The target is a response regulatory domain-containing protein from Gammaproteobacteria.

Target sequence: MDLKNEKLILVVDDDVDTLEIAALLLSDIGYAVVTAADAQEALEHIDTYPGIDLLFTDLQMPGMLDGYGLISYLRSNGNNVPAILTSGLGRSPNGLPERTIFLSKPYTRGGLVQQIETFVGH

Starting nanobody, numbered sequentially along the chain: EVQLVESGGGLVQPGGSLTLSCAASGSSISGDFVAWYRQAPGKKRELVAGINSRRRTTYADSVKGRFTISRDNAKNSVYLQMNSLRAEDTAVYYCAVLDQERIGPGHWGQGTLVTVSS

This is the structural model for those sequences.
């Protein structure tokens, strides 16, 4: 089994169905996956799993931080984990946090794989 | 074109068990992601369990530890073993082949009713 050098992806989405389908896809590609339903759980996982290689987060989430806010918070605290920000609403013209790319929904398996591998290498 | 037929639903008492089957015909599903969804009256259809082409699985929190999804590629089939059934598991259960290119349900079966009642 090819574990993609044991890269670990944190997937964040408040829609449970979308979250679990994304986890199935990423694990099928060969990544390790941990999931979070909101930014608070995501931050707890970041504290728990020091080797998270990629943050894959939905933009629109309820709570104190949305996906953009989660990434910005990490950057403000010196965490430069590569991030993919996804949304059905299209790309914000205000730009993205550092080490962040935007992936509009709907996205394809091939498009997602390309972005992950280009962004974090393999 | 793939066709999916669910079976194994029925009436069962709380604490009981059922095995649902999803038999595919028309094309192979061995390379596909397959998921079980359910819809209770008045509620949205929700994901119950999924299995990818490498037999990695995921489960809704409400069924974790009680339900097991599996696949038998030689029989072109996917199964849902449901144990420790509760009244809230009462629903129509659907299997679906997930569209790997668009990442979401692509093809649905017709559903099989599970009723958990005393």
């Amino acid at each position: 089994m090819d574990l993609k050098n044991e890269k670990l992806i944190l997937v964040v989405d408040d829609d449970v169905d979308t979250l679990e389908i994304a986890a199935l896809l990423l694990s099928d590609i060969g990544y390790a996956v941990v999931t979070a339903a909101d930014a608070q759980e995501a931050l707890e996982h970041i504290d728990t799993y020091p080797g998270i290689d990629l943050l894959f987060t939905d933009l629109q989430m309820p709570g104190m931080l949305d996906g953009y806010g989660l990434i910005s918070y990490l950057r403000s605290n010196g965490n430069n984990v590569p991030a993919i920000l996804t949304s059905g609403l299209g790309r914000s013209p205000n730009g993205l946090p550092e080490r962040t790319i935007f992936l509009s929904k709907p996205y394809t398996r091939g498009g997602l794989v390309q972005q992950i591998e280009t962004f974090v290498g393999h | 074109e793939v066709q999916l037929v669910e079976s194994g639903g029925g009436l069962v008492q709380p604490g009981g068990s059922l095995t649902l089957s999803c038999a595919a015909s028309g094309s192979s599903i061995s390379g596909d992601f397959v998921a079980w969804y359910r819809q209770a009256p008045g509620k949205k259809r929700e994901l119950v369990a999924g299995i990818n082409s490498r037999r990695r699985t995921t489960y809704a929190d409400s069924v974790k530890g009680r339900f097991t999804i599996s696949r038998d590629n030689a029989k072109n089939s996917v199964y849902l073993q449901m144990n420790s059934l509760r009244a809230e598991d009462t629903a129509v259960y659907y299997c679906a082949v997930l569209d790997q290119e668009r990442i979401g349900p692509g093809h649905w079966g017709q559903g099989t009713l599970v009723t958990v009642s005393s």

All structures and outcomes here are predictions rather than measurements, and real binding may differ.

The first mutant carries R54G, which removes an arginine side chain from the binder's CDR2. The starting design, which serves as the template until a mutant betters it, cannot be placed reliably on the target, so the partners of Arg54 are unknown. The mutant underperforms in silico, and Arg54 stays. Its placement is also uncertain, leaving no contacts to explain the result.

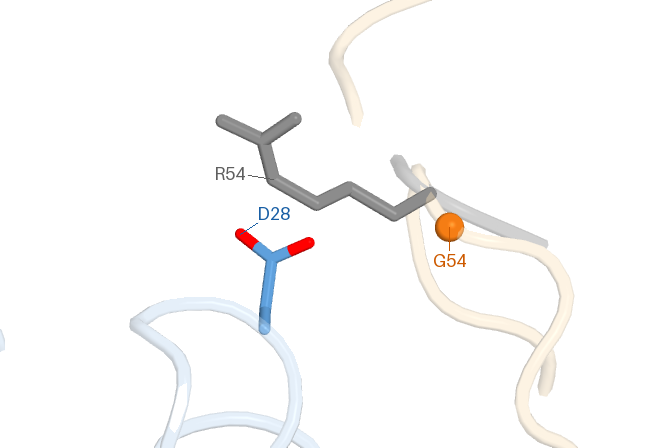
R54G near target Asp28, with the old side chain in gray, the new one in orange and target residues in blue. Throughout, dashed lines are the polar contacts of just the one model drawn; the discussion ignores those that don't recur across predictions.

T58L in CDR2 and I103F in CDR3 come together, each adding hydrophobic bulk at a position whose contacts cannot be assigned. In silico, the pair underperforms the template and is dropped. The binding mode remains unresolved, and the effects of the two mutations cannot be separated.

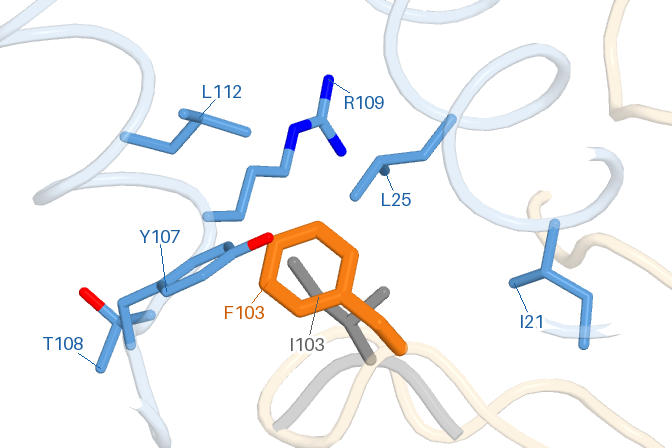
I103F, with target Ile21, Leu25, Tyr107 and Arg109 among the residues drawn.

F33I replaces an aromatic ring in CDR1 with a smaller, branched side chain. Phe33 likewise has no dependable contacts to read. This mutant outperforms the template by a wide margin in silico and takes its place. The nanobody now adopts a well-defined pose, with Ile33 resting against Leu24, Leu25 and Asp28 on a target helix. A compact aliphatic group probably fits against these leucines where a phenyl ring is too bulky.

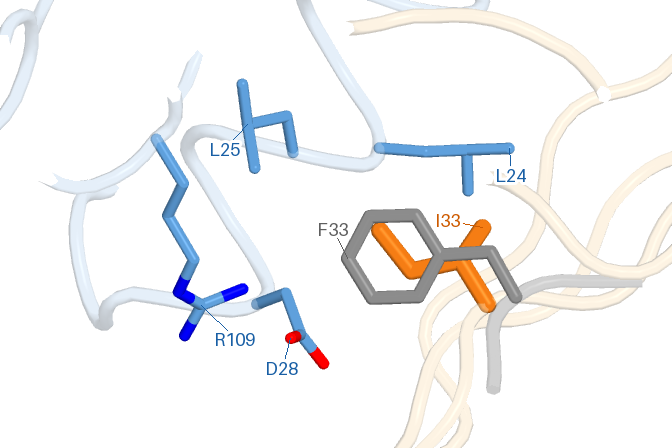
F33I beside target Leu24, Leu25, Asp28 and Arg109.

I33Y puts a phenol ring at the same position, in place of the isoleucine that meets target Leu24, Leu25 and Asp28. The mutant underperforms severely in silico, so the template keeps Ile33. With tyrosine, as with phenylalanine, no reliable pose emerges, which supports the idea that this site has little room for an aromatic ring.

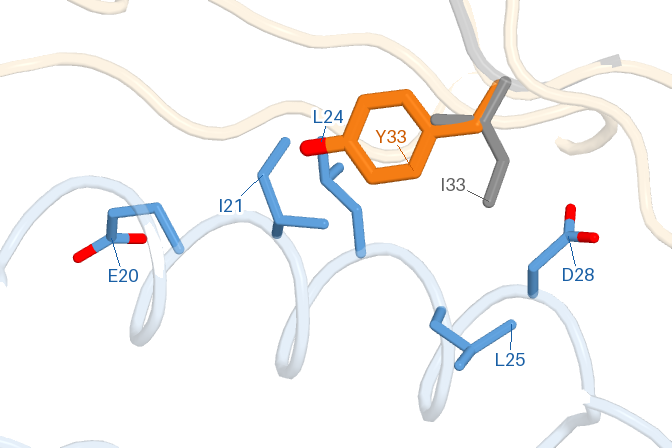
I33Y laid onto the template's pose, with target Glu20, Ile21, Leu24, Leu25 and Asp28.

The next mutant combines I33W with L98H in CDR3. In the template, Ile33 covers target Leu24, Leu25 and Asp28, while Leu98 lies against target Ile21. The combination greatly underperforms in silico and is discarded. Again the nanobody has no settled position. Tryptophan fits the pattern of rings faring poorly at position 33, but a polar histidine beside target Ile21 could also contribute.

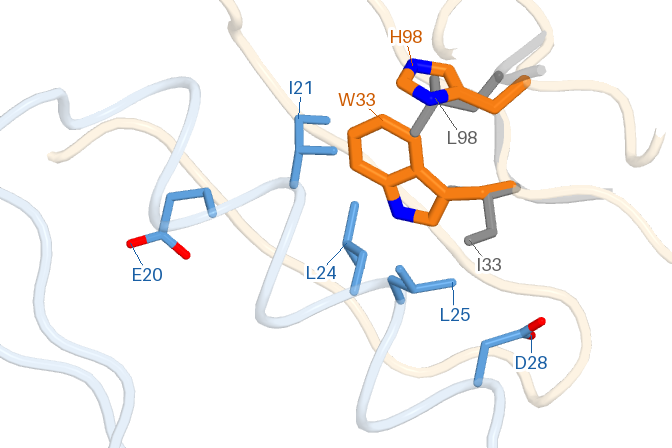
I33W and L98H laid onto the template's pose, near target Ile21, Leu24, Leu25 and Asp28.

Q100L makes a polar CDR3 residue hydrophobic. Gln100 hydrogen-bonds to target Arg109, both backbone to backbone and through its side chain. In silico the mutant underperforms, and the template is unchanged. Leu100 leans on Arg109 without those hydrogen bonds, and the binder's framework residue Leu47 loses its contact with target Ile21. Nonpolar contact seems a poor substitute for polar pairing with this arginine.

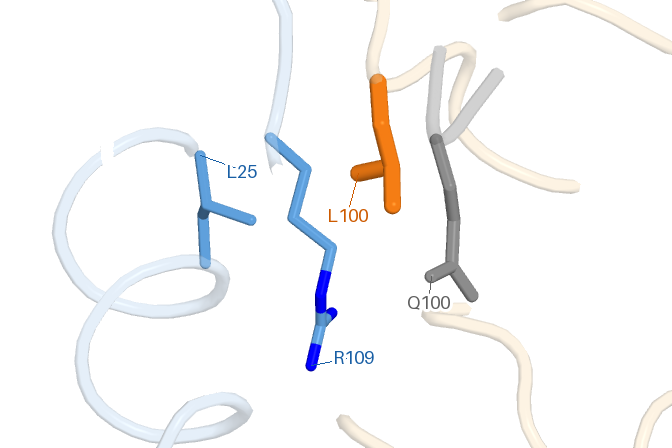
Q100L with target Leu25 and Arg109.

R54V shortens a CDR2 side chain and removes its charge. Arg54 sits at the end of the target helix, hydrogen-bonding to the backbone of Asp28 and Ile29 and lying against Asp28 and Gly30. The valine mutant underperforms in silico and is not kept. Val54 only grazes target Ser27 and Asp28. The C-terminal end of a helix exposes carbonyl oxygens, which probably favor a long, positive hydrogen-bond donor.

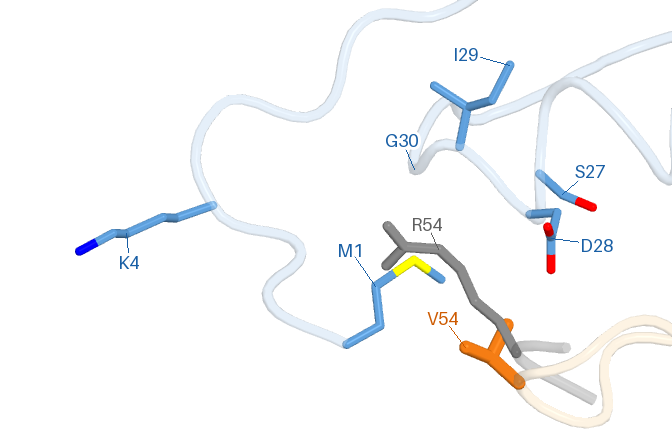
R54V near target Ser27, Asp28, Ile29 and Gly30.

R56I exchanges another CDR2 arginine for a branched hydrophobic residue. Arg56 rests against target Ser27. The mutant outperforms in silico and becomes the template, which now carries F33I and R56I. Ile56 touches the same serine, so the contacts do not explain the gain. One possibility is that a shorter, stiffer side chain provides the same packing while giving up less freedom of motion.

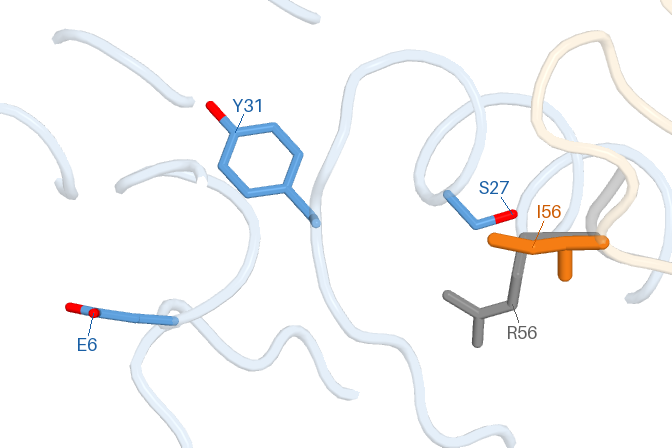
R56I with target Glu6, Ser27 and Tyr31.

G50M adds a long side chain at the start of CDR2, where Gly50 makes only glancing contact with target Leu24. In silico, it underperforms by a large margin, and glycine stays. Met50 reaches target Glu20, Ile21 and Leu24, and binder Ile103 picks up Ile21. However, binder Ile33 loses target Asp28, and binder Leu47 loses both its backbone hydrogen bond to target Asp17 and its packing against Ile21. The methionine likely acts as a wedge that shifts the helix away from its other partners.

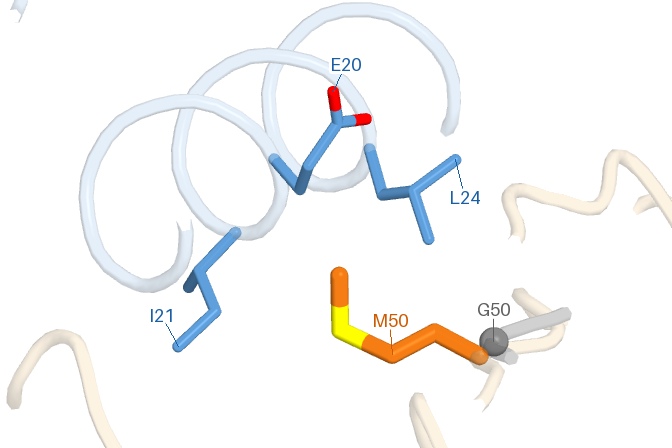
G50M facing target Glu20, Ile21 and Leu24.

I51G and I56F alter CDR2 together. Ile51 just brushes target Leu24, and Ile56 sits against target Ser27. The double mutant strongly underperforms in silico, and neither mutation is carried forward. Gly51 remains at the fringe of Leu24, while Phe56 spreads over target Ala23, Leu24 and Ser27, and binder Arg54 gains contact with target Gly30. These added contacts do not account for the decline. Position 51 usually points into a nanobody's core, so glycine may loosen the loop's support, although the phenylalanine could also be responsible.

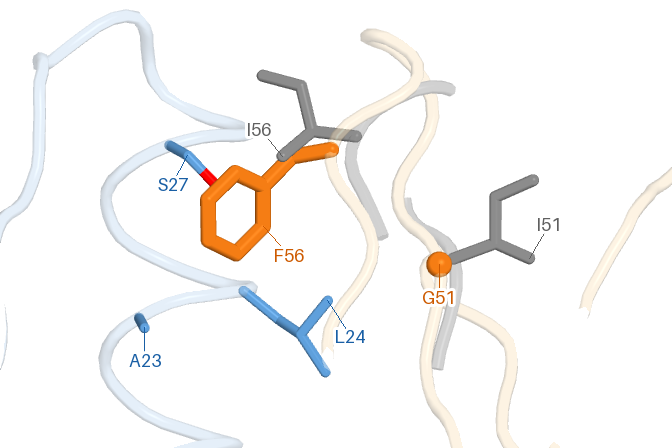
I51G and I56F with target Ala23, Leu24 and Ser27.

L98M substitutes an unbranched side chain of similar size for the leucine that contacts target Ile21. The mutant performs on a par with the template in silico, and Leu98 is retained. Met98 still meets Ile21. Elsewhere, binder Glu101 gains a main-chain hydrogen bond with target Arg109, while binder Ile103 loses target Leu25. These shifts may offset each other, and position 98 appears to tolerate either medium-sized hydrophobic residue.

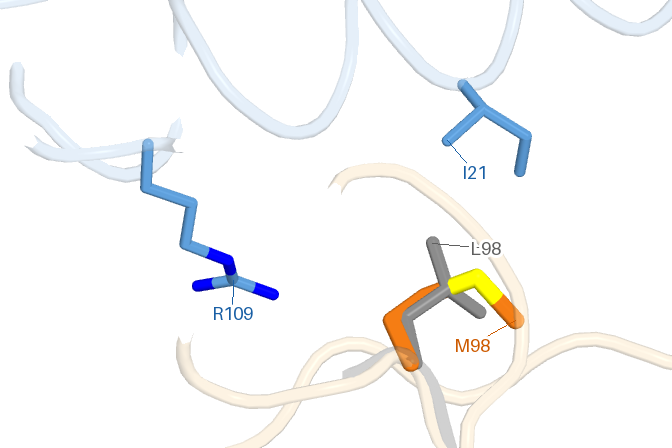
L98M beside target Ile21 and Arg109.

T57N swaps one small polar residue for another in CDR2, where Thr57 scarcely reaches target Leu24. Performance in silico is essentially unchanged, and the template stays as it is. Asn57 is just as peripheral, suggesting that neither side chain contributes much to the interface.

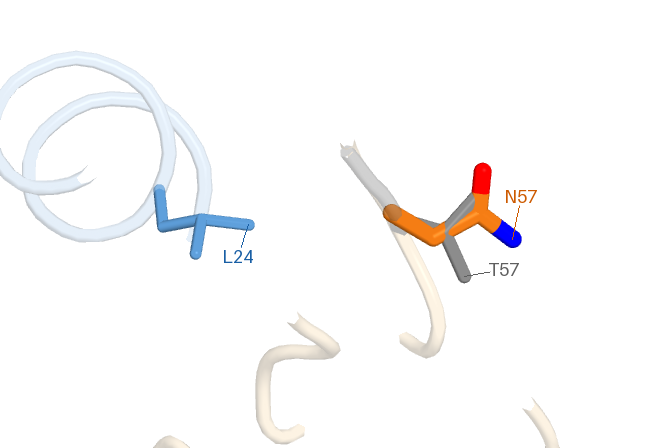
T57N near target Leu24.

S53P introduces a proline into CDR2. Ser53 hydrogen-bonds to target Asp28 through both its backbone and its hydroxyl group. This mutant underperforms in silico and is set aside. Pro53 touches Asp28 without hydrogen-bonding to it, and binder Ile33 also loses contact with that aspartate. Proline has neither a backbone NH nor a hydroxyl, so the likely cost is a carboxylate deprived of its donors.

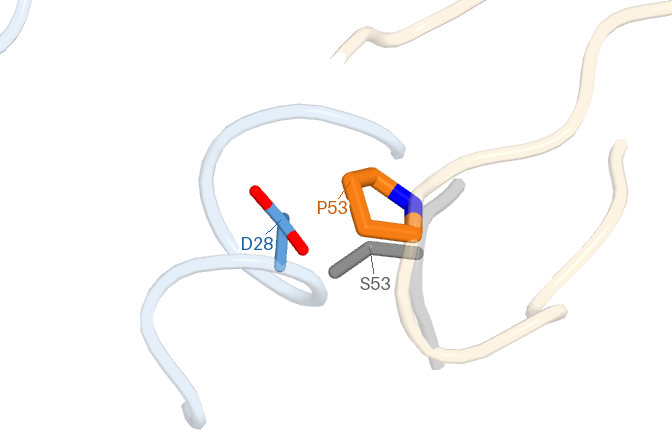
S53P next to target Asp28.

L98I and Q100D change CDR3 together. Leu98 lies against target Ile21, and in the current template Gln100 makes only marginal contact with target Arg109. The pair outperforms in silico, and both mutations join the template. Ile98 keeps the Ile21 contact, while Asp100 settles against Arg109 and forms a main-chain hydrogen bond with it. A negative side chain plausibly suits the arginine's positive charge, but neither mutation is tested alone, so the gain belongs to the pair.

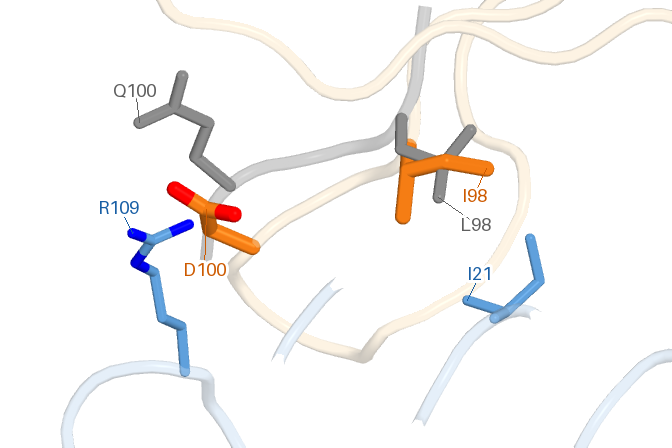
L98I and Q100D with target Ile21 and Arg109.

D100R reverses the charge of the aspartate that packs against target Arg109 and pairs with its backbone. In silico the mutant underperforms, leaving Asp100 in place. Arg100 hardly contacts Arg109, and the hydrogen bond is gone. Repulsion between the two positive side chains is a reasonable explanation.

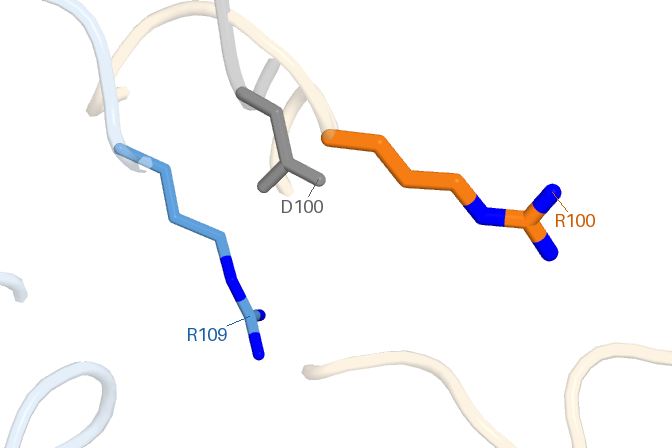
D100R beside target Arg109.

G50L places a branched hydrophobic side chain where Gly50 lightly touches target Leu24. It underperforms the template heavily in silico and is not adopted. Leu50 contacts target Glu20, Ile21 and Leu24, and binder Asn52 gains packing against Leu24. Meanwhile, binder Ile33 parts from target Asp28, and binder Leu47 loses its backbone hydrogen bond to target Asp17 and its contact with Glu20. The resemblance to G50M suggests that the helix needs the space glycine leaves open.

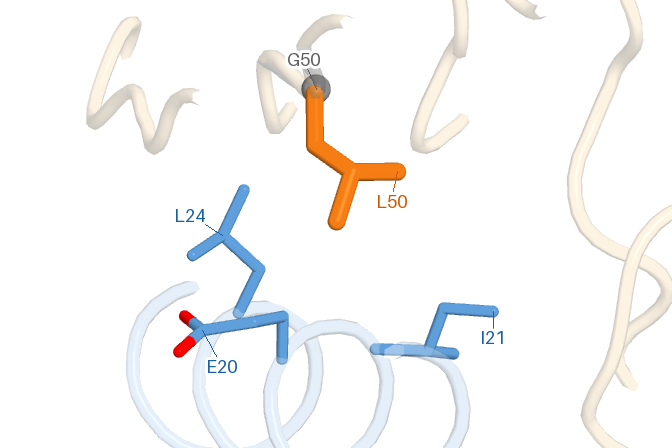
G50L facing target Glu20, Ile21 and Leu24.

I98F puts an aromatic ring in place of the isoleucine that rests on target Ile21. The mutant underperforms in silico, and Ile98 remains. Phe98 reaches target Leu24 as well as Ile21, but binder Leu47 no longer meets Ile21, and binder Asp100 stops packing against target Arg109. The ring probably crowds a site that accommodates leucine, methionine or isoleucine.

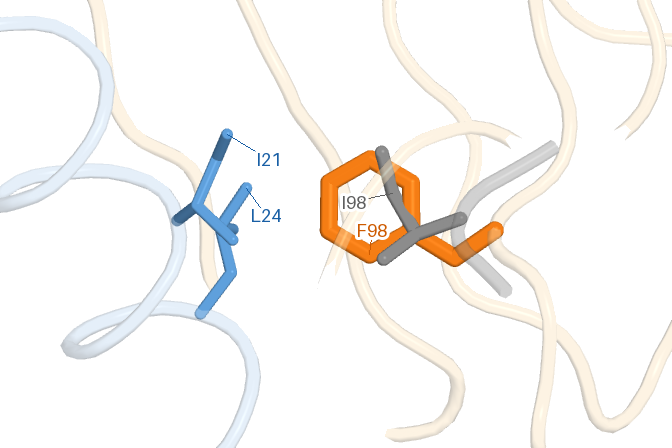
I98F with target Ile21 and Leu24.

The best design overall carries F33I, R56I, L98I and Q100D. It far outperforms the starting nanobody in silico, and its interface is predicted with confidence.

Final sequence: EVQLVESGGGLVQPGGSLTLSCAASGSSISGDIVAWYRQAPGKKRELVAGINSRRITTYADSVKGRFTISRDNAKNSVYLQMNSLRAEDTAVYYCAVIDDERIGPGHWGQGTLVTVSS

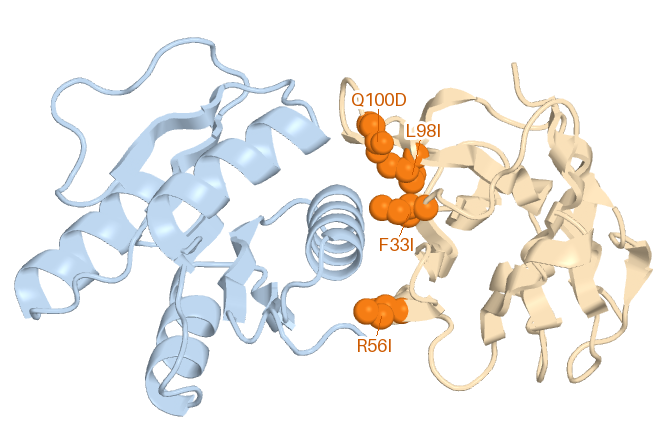
The whole final complex, with the target in pale blue, the binder in pale orange and the side chains that differ from the start as orange spheres.

Against this target, the predictions favor a binder that covers the hydrophobic helix face of Ile21, Leu24 and Leu25 with medium-sized aliphatic side chains. Binder Ile33 has the clearest support and works alongside Leu47, Ile98 and Ile103, while Gly50 appears to leave room for the helix. At the edge, beside target Ser27, isoleucine is preferred to arginine at binder position 56.

Around that patch, the modelled interface relies on polar partners. Binder Asn52 hydrogen-bonds to target Ser27 and the backbone of Leu24, binder Ser53 to target Asp28, and binder Arg54 to the target backbone from Ser27 to Ile29. Toward the other end of the helix, the backbone of binder Leu47 bonds to target Asp17, and binder Thr58 to target Glu20. In CDR3, Arg102 lies against target Pro106 and Ile103 reaches target Tyr107 and Arg109, while position 100 seems best served by a polar or acidic residue that pairs with Arg109.

The predictions disfavor aromatic rings at binder positions 33 and 98, bulky side chains at 50, proline at 53, glycine or valine in place of Arg54, and leucine or arginine at 100. Larger side chains that touch more of this helix tend to fare worse when they displace the contacts their neighbors already make.